Design review: a minibinder against a DUF5994 family protein from Streptomyces

Target, a DUF5994 family protein from unclassified Streptomyces: MATSVLATRSHEGAEQTLRLQLARHGDHPGILDGAWWPHSRDLARELPVLLAVLDPLWGRITHASVHRATWPHIPGKVPAAGHILRLGWFDAEQDAHTISLLSYTVGRWDLLVVPPPASPDAAAWAMDAACAPDNTCTASALVDAMEHVTMSPLPARSFCTPEQR
Starting design, an 82-residue minibinder: MILKILYKIQKILMLKRLKLYKFHDDLKYFRSHFPKNDKNYIKAVDLEKKAYRIIKILDKKYDIVSDLIEEYEKIEKKKKAA

In silico complex, binder last:
């Protein structure tokens, strides 16, 4: 069962709703723990909002990694919720459309990152698919499949490749 | 140069940490299919404990390397500012 979460408003005078959906922890071995649909590709702007919601749930998120090609600028550190997130990147070692999050001593979570310009229908579909109890689709497979959803109502598993986590 | 080496070590440690955290989580899921007195459950718990010990070592090494990187980055910034 998936859980949807809405964040509180930004104190900087601009409102941005956090678009985050979490798979239920411990119910299934799915390769994704949730899905995040950021408003931009600016990690320094987007991650503090994300961590403000995730830190209480999963413990302090101390480290994250993203794919180098998906983000135009990847800062080494991001201030978030009273601590510092150390941010790194990979190429072939990580799915292009994931963010991997580590809470020191607690755990690891992988989220689908829905491209910011996705349509609401495509994003909703991808986020639901990522959070499905038995999902075996990689994040990149789900992002690729998003474009075909509006053209044909095929199940997500029709587009998926084996687990790569 | 020392920073290039440290960055490479940091990436290797991060990759190993990501894989081992996943392995540890997978063991928890695996054992959930067995009663606590089953051999598979007991074996999985044993492996979880071993994995957790290695995770702690890797986390400590990662922190040490990250601190060293910060120190050398400060030195490089001072050289450029001078």
């Amino acid at each position: 069962m998936a859980t949807s979460v809405l964040a509180t408003r930004s104190h900087e005078g601009a409102e941005q709703t956090l678009r985050l959906q979490l798979a239920r922890h411990g119910d299934h071995p799915g390769i994704l723990d949730g899905a995040w649909w950021p408003h931009s590709r600016d990690l320094a702007r987007e991650l503090p909002v994300l961590l403000a919601v995730l830190d209480p749930l999963w413990g302090r998120i101390t480290h994250a990694s993203v794919h180098r090609a998906t983000w135009p600028h990847i800062p080494g550190k991001v201030p978030a919720a009273g601590h510092i997130l150390r941010l790194g990147w990979f190429d072939a070692e990580q799915d292009a459309h994931t963010i991997s999050l580590l809470s020191y001593t607690v755990g690891r979570w992988d989220l689908l990152v829905v491209p910011p310009p996705a349509s609401p229908d495509a994003a909703a579909w991808a986020m639901d698919a990522a959070c499905a109890p038995d999902n075996t689709c990689t994040a990149s497979a789900l992002v690729d499949a998003m474009e075909h959803v509006t053209m044909s109502p095929l199940p997500a598993r029709s587009f998926c490749t084996p687990e790569q986590r | 140069m020392i920073l290039k080496i440290l960055y490479k070590i940091q990436k290797i440690l991060m990759l190993k940490r990501l894989k081992l955290y996943k392995f540890h989580d997978d063991l928890k899921y695996f054992r959930s299919h067995f009663p606590k007195n089953d051999k598979n459950y007991i074996k999985a718990v044993d492996l979880e404990k071993k994995a957790y010990r290695i995770i702690k070592i890797l986390d400590k090494k990662y922190d040490i390397v990250s601190d060293l990187i910060e120190e050398y980055e400060k030195i490089e910034k001072k050289k450029k500012a001078a």

Every structure and binding effect described here was computed; none was measured in a laboratory.

1. The first design carried the mutations R17A, L18I and D67A. It was predicted to bind far worse, so the starting design remained the current lead. In that lead, R17 and L18 sat on the binder's helix 1: R17 lay against the target's H63 and L102, while L18 touched F90, L102 and R108 and made a hydrogen bond from its own backbone to R108. D67, on helix 2, formed a salt bridge with the target's R86. With all three changed, the modelling no longer settled on a trustworthy placement. Losing the negative charge opposite R86 probably hurt, but the three effects cannot be separated.

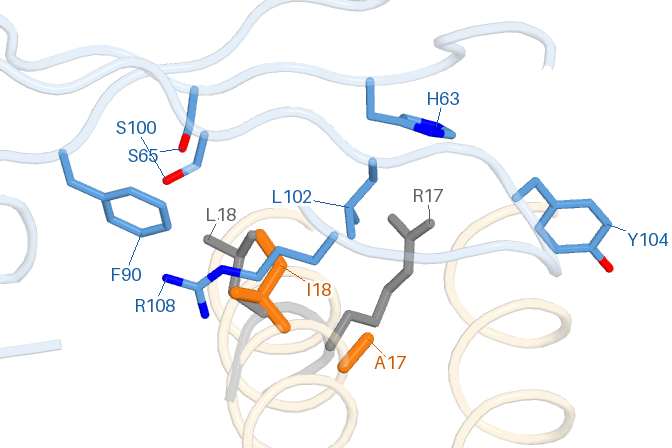
Close-up of R17A and L18I, laid onto the earlier design's pose, with the old side chains in gray, the new ones in orange and target residues including H63, F90, L102 and R108 in blue. Dashes in these pictures mark polar contacts in a single prediction; the description keeps to bonds found in a majority of the models.

2. L18Q, K19R and E70K came next, again on the starting design. Computed binding went down sharply, and the current lead did not change. L18 filled a largely greasy spot by the target's F90 and L102, K19 only grazed R108, and E70 on helix 2 formed salt bridges with K77 and R86. No reliable pose emerged for the new side chains. A likely contributor was E70K, which set a positive charge before two positive target residues, though L18Q also put a polar group among greasy ones.

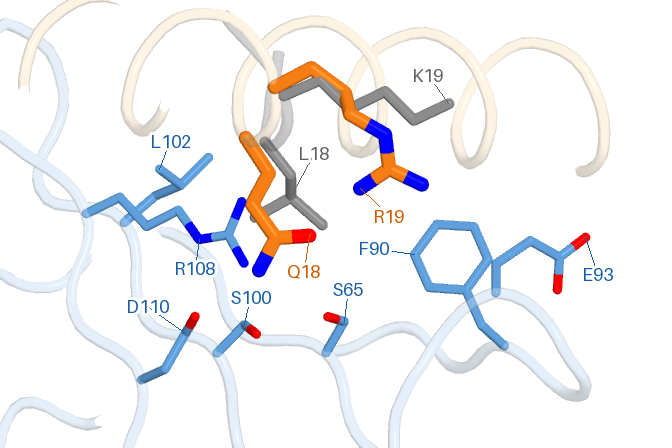
Close-up of L18Q and K19R, laid onto the earlier design's pose, with target residues including F90, L102 and R108.

3. This design combined K11M, D63S and E70M. It ranked far worse, and the starting design was kept. K11, on helix 1, rested on the target's W89; D63, on helix 2, made only slight contact with H63; and E70 held its salt bridges to K77 and R86. The model gave no dependable placement after the changes. Methionine is uncharged and could not have kept the E70 salt bridges, which may account for part of the loss.

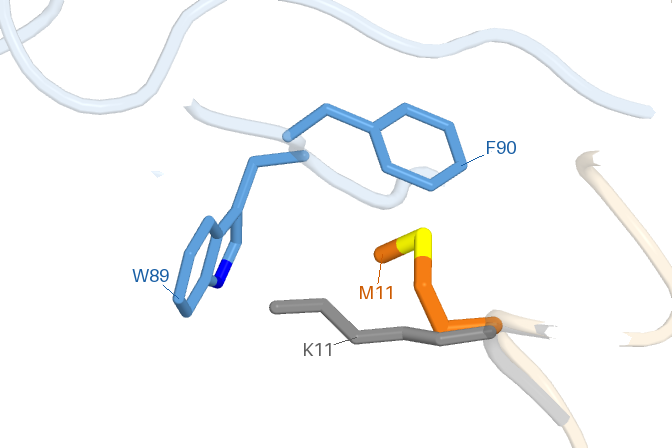
Close-up of K11M, laid onto the earlier design's pose, with target residues W89 and F90.

4. Y21F and D59V were tested together. The predicted effect was positive, and this design became the current lead. On helix 1, Y21 had touched the target's L102, G107 and R108, with a side-chain hydrogen bond to the backbone of T105. F21 gave up that bond but lay against T105 and V106 as well as the earlier three. On helix 2, residue 59 stayed against Y104 after the change. Elsewhere, R17 gained a hydrogen bond to the backbone of Y104, and E70 lost its salt bridge with R86 while keeping the one with K77. Less polar side chains probably suited both spots, but the pair was never split.

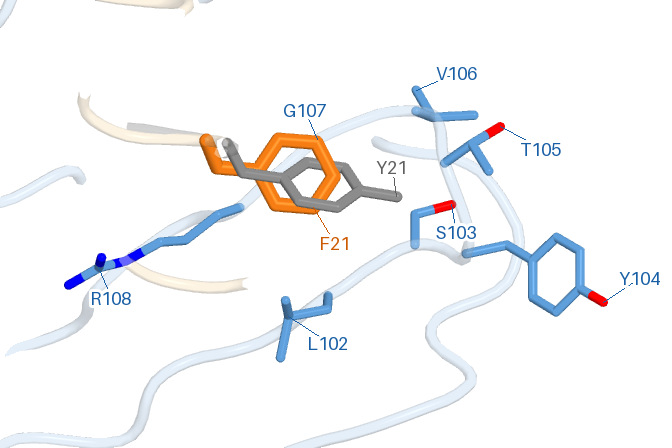
Close-up of Y21F, with target residues L102, S103, Y104, T105, V106, G107 and R108.

5. L18F, K19E and I55E were then added to the new lead. This version was predicted to bind worse, and it was not carried forward. F18 still reached the target's F90, L102 and R108 and added S100, but the backbone hydrogen bond to R108 was gone. E19 had no lasting contact. On helix 2, I55 had rested on T105, whereas E55 touched nothing steadily. K11 did pick up a salt bridge with D91, without rescuing the result. Swapping a greasy isoleucine for a charged residue was a plausible part of the cost.

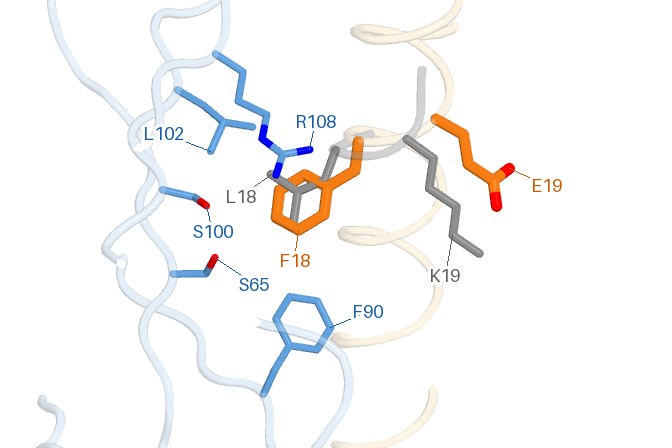
Close-up of L18F and K19E, with target residues S65, F90, S100, L102 and R108.

6. K11E and Y29F, both on helix 1, made up this design. Expected affinity was greatly reduced, and the current lead stood. K11 had lain against the target's W89 and bonded to its backbone; E11 moved to F90 instead. F29 kept the contact with P29 and added D27 and H28, so the aromatic swap did not visibly cost contact. The charge reversal at position 11 seems the likelier problem, since the acidic target residues D91 and E93 lay close by, but the two mutations were not tested apart.

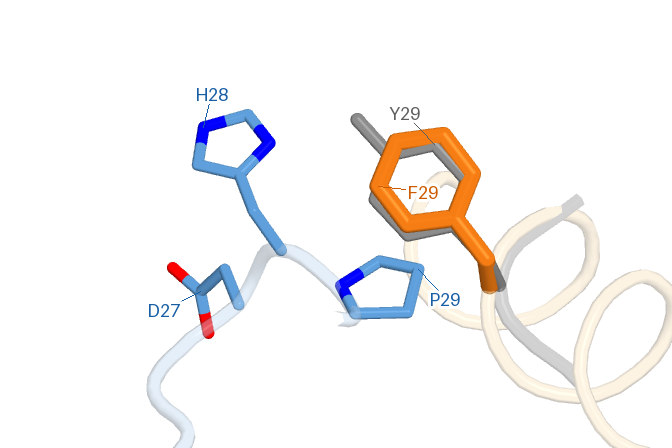
Close-up of Y29F, with target residues D27, H28 and P29.

7. Here the mutations were K11D, L15E and K22F, all on helix 1. The design ranked far worse and was dropped. Before the change, K11 touched and bonded to the target's W89, L15 sat against F90 and E93, and K22 brushed R108. Afterwards the computed placement could not be relied on. Two new negative charges near the target's E93 would be expected to repel it, which fits the fall without ruling out a share for K22F.

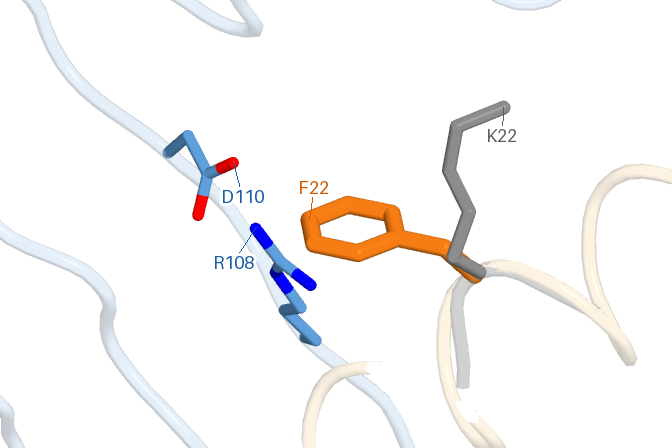
Close-up of K22F, laid onto the earlier design's pose, with target residues R108 and D110.

8. K22V, V59M and S66M were introduced into the current lead. Computed binding dropped a long way, and the lead was retained. K22 and S66 had made only light contact, with the target's R108 and R86 respectively, while V59 rested on Y104. The prediction lost its confident pose, leaving no new contacts to read. Methionine's greater bulk at position 59 may have fitted poorly, but that is only a guess.

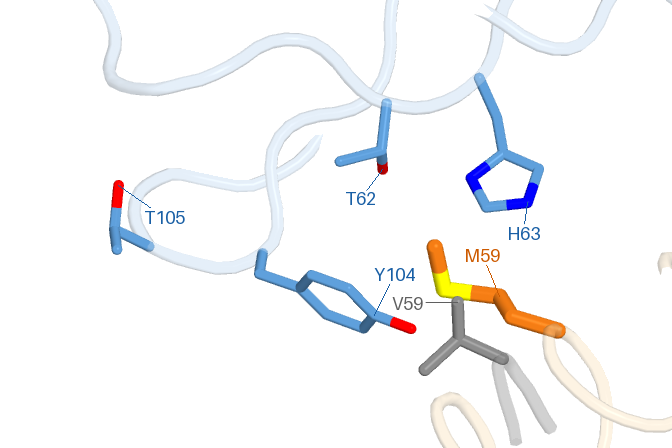
Close-up of V59M, with target residues T62, H63, Y104 and T105.

9. K19Q, F21Y and Y52F formed the next set. It was predicted to bind worse, and the current lead held its place. Q19 behaved much like K19, just grazing the target's R108. Y21 regained side-chain hydrogen bonds, now to the backbone of S103 and Y104, but lost its contact with T105 and V106. On helix 2, F52 still lay against T105 and gained V106, yet could not keep the hydrogen bond that Y52 had made to the backbone of V106. The lost hydroxyl at position 52 and the added one at 21 may both have counted.

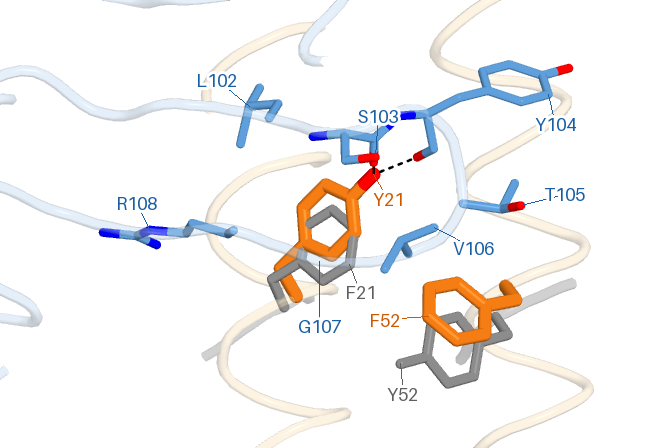
Close-up of F21Y and Y52F, with target residues including L102, Y104, T105 and V106.

10. Two helix 2 positions changed in this design, through K56F and V59T. The predicted effect was strongly negative, so neither mutation was kept. K56 had rested on the target's T105 and V59 on Y104. In the variant, F56 lay against Y104 and T59 against H63, but the whole binder had taken a different pose, so the contacts cannot be compared one for one. Threonine is more polar than valine, which may have weakened this greasy spot.

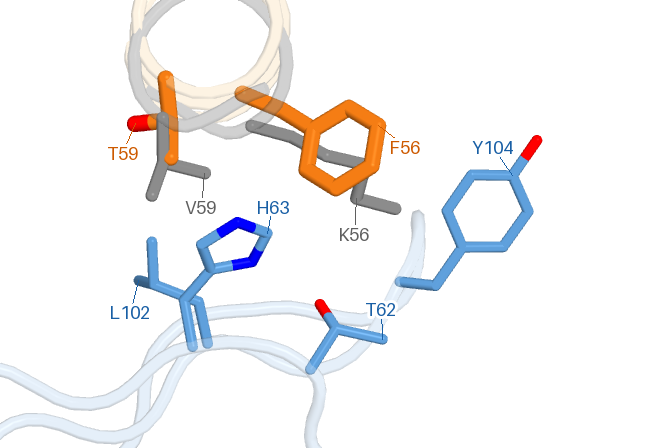
Close-up of K56F and V59T, with the old binder laid onto the new pose and target residues T62, H63, L102 and Y104.

11. K11M, I55V and D63S were combined on the current lead. This ranked far worse, and the lead was unchanged. K11 bonded to the backbone of the target's W89, I55 touched T105, and D63 by this stage formed a salt bridge with R86 and a hydrogen bond to H63. None of the replacements could be placed with confidence. Serine has no charge to offer R86, so D63S probably contributed, alongside whatever the other two cost.

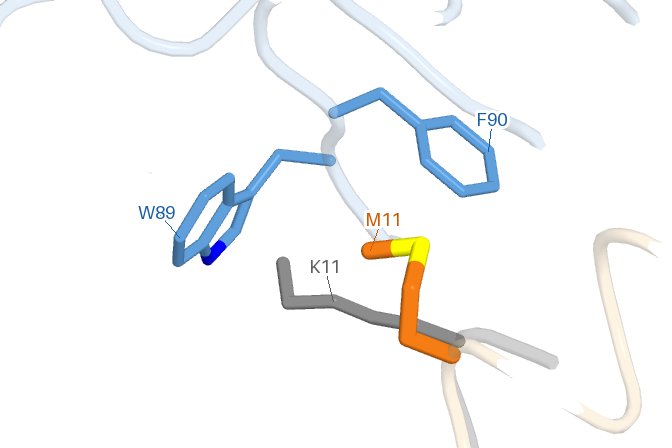
Close-up of K11M, laid onto the earlier design's pose, with target residues W89 and F90.

12. This design brought together Y52I, I55M and V59D, all on helix 2. It was predicted to bind worse, and the current lead was kept. I52 and M55 were left with only slight contact where Y52 and I55 had rested on the target's T105, and the hydrogen bond from Y52 to the backbone of V106 vanished. D59 found a hydrogen bond to H63 and lay against R86, but no longer touched Y104. The pose also shifted. Isoleucine cannot replace tyrosine's hydroxyl, one probable reason among several.

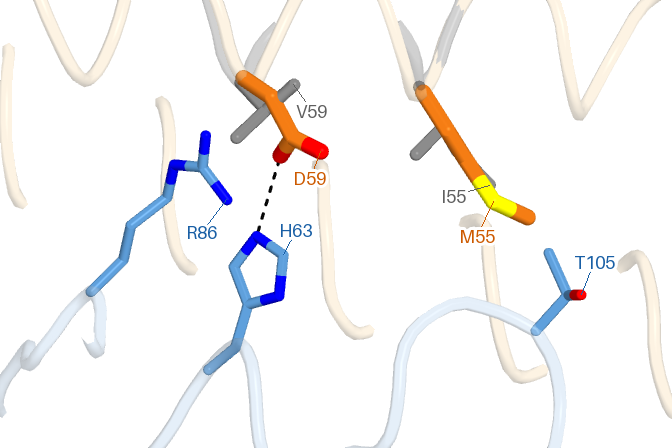
Close-up of V59D and I55M, with the old binder laid onto the new pose and target residues H63, R86 and T105.

13. F21Y, D63F and E70R were tried next. Affinity was expected to be much reduced, and the current lead went on unaltered. The binder adopted a different pose. Y21 kept only the target's R108; F63 touched H63, R86 and several neighbours but had no charge to pair with R86; and R70 bonded to the backbone of I74, P75 and L87 instead of bridging to K77. More contact at position 63 did not help. Removing two acids that faced basic target residues likely mattered.

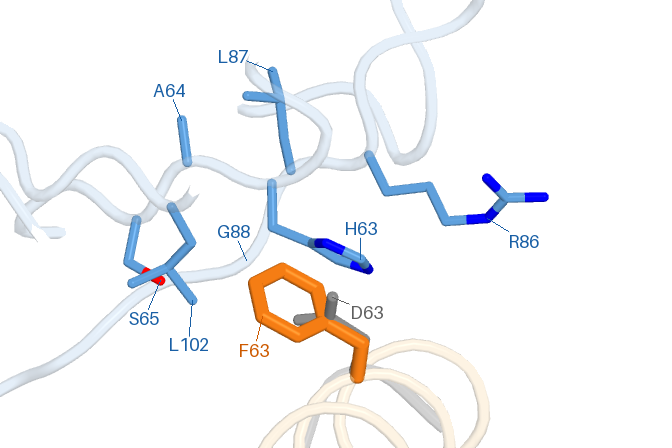
Close-up of D63F, with the old binder laid onto the new pose and target residues including H63, R86 and L102.

14. Q10H, H24L and D25S altered three helix 1 positions that had no steady contact with the target. Computed binding went up, and this design became the current lead. The direct changes were small: H10 grazed L87 and G88, S25 grazed P29, and L24 still touched nothing steadily. Elsewhere, K11 formed a salt bridge with D91, M14 reached S65, and D67 bridged to K77. The contacts do not show which mutation mattered, or why these gains followed.

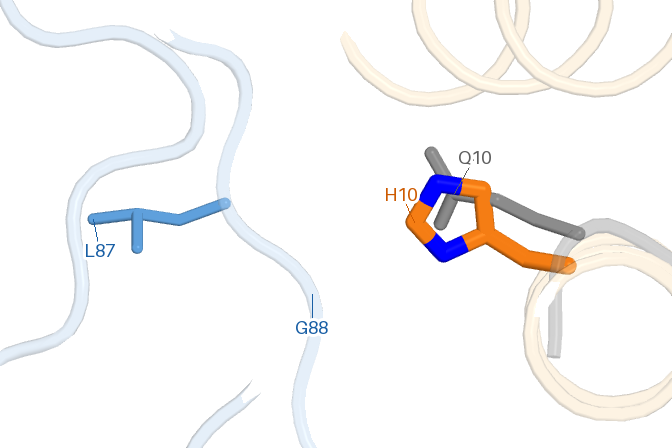
Close-up of Q10H, with target residues L87 and G88.

15. With F21G, K60Y and D63Y added to the current lead, the design was predicted to bind far worse and was set aside. G21 only skimmed the target's L102, G107 and R108, where F21 had lain firmly against them and against T105 and V106. Y63 still touched H63 and R86 but lost the salt bridge to R86. Position 60 had no steady contact before or after. Glycine has no side chain to cover the greasy surface, a likely large part of the loss, with D63Y possibly adding to it.

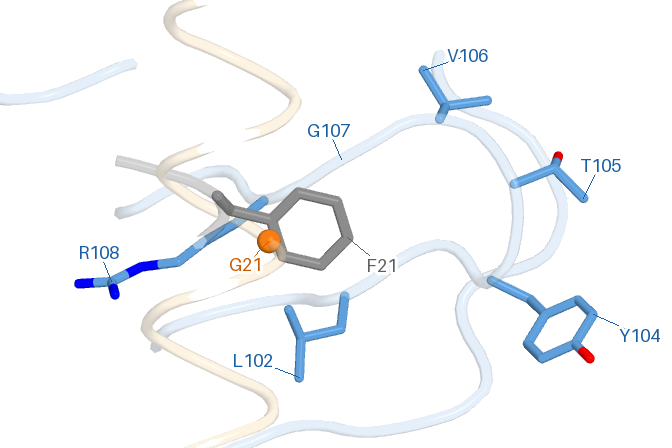
Close-up of F21G, with target residues including L102, T105, V106 and R108.

16. K11F, R17P and K19N were placed together on helix 1. The design ranked far worse, and the current lead survived. F11 hardly met the target's W89 and F90, and the salt bridge from K11 to D91 disappeared. P17 lost R17's hydrogen bonds to H63 and to the backbone of Y104, keeping only a slight touch on L102. N19 grazed R108 as K19 had. An uncharged phenylalanine could not answer D91, which may explain some of the drop, but R17P was just as disruptive to the contacts.

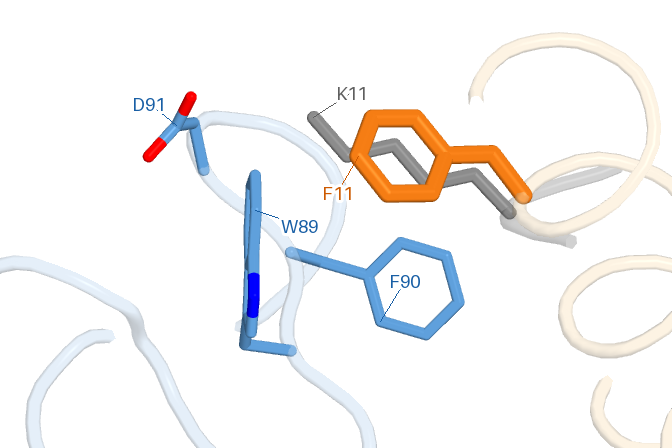
Close-up of K11F, with target residues W89, F90 and D91.

17. R17M, L20A and Y62F were the mutations in this design. It was predicted to bind better and replaced the current lead. M17 gave up R17's hydrogen bonds to the target's H63 and the backbone of Y104 but stayed against H63 and L102. F62, on helix 2, kept Y62's place against H63, and position 20 had no steady contact either way. H10 now rested on W89, M14 on G88 and L18 on S65, while the K11 salt bridge with D91 was lost. Methionine's greasy side chain probably suited L102, though the gain belongs to the set.

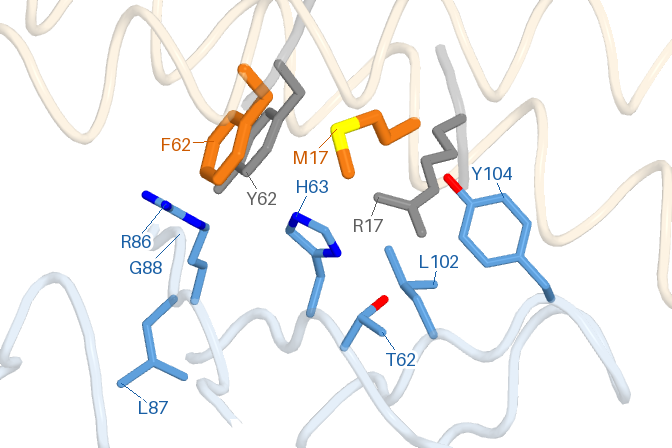
Close-up of R17M and Y62F, with target residues including H63, L102 and Y104.

That last design was the overall best, and it was predicted to bind far better than the starting design.

Final design: MILKILYKIHKILMLKMLKAFKFLSDLKYFRSHFPKNDKNYIKAVDLEKKAYRIIKILVKKFDIVSDLIEEYEKIEKKKKAA

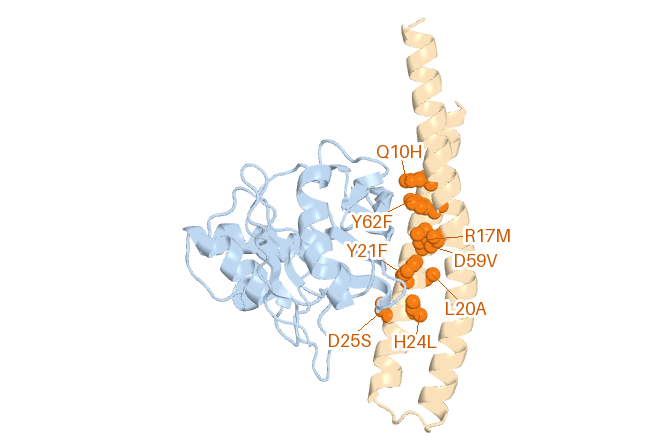
The whole final complex, with the target in pale blue, the binder in pale orange and the side chains that differ from the start as orange spheres.

What the predictions favored for this target was a greasy helix 1 face with charges at its edges. L15 and L18 served the surface around the target's F90 and L102; glutamate at 15, and isoleucine, glutamine or phenylalanine at 18, all appeared in weaker sets. Position 21 favored phenylalanine over tyrosine, and glycine there went with a large loss. Position 17 accepted methionine, while alanine and proline came with poor results.

Position 11 called for lysine. In the final model it bridged to the target's E93, and methionine, glutamate, aspartate and phenylalanine all coincided with large losses. On helix 2, D63, D67 and E70 faced the basic target residues R86 and K77. Every set that removed one of these acids fell far behind, so they are best left alone.

Also on helix 2, valine was the best choice seen at 59, ahead of methionine, threonine and aspartate. Y52 and I55 were best kept, since every set that replaced either one did worse. The main things to avoid were lost or reversed charges near R86, K77 and E93, and polar or missing side chains against L102. Because the mutations were always made in groups, each of these preferences is a computed tendency, not an isolated effect.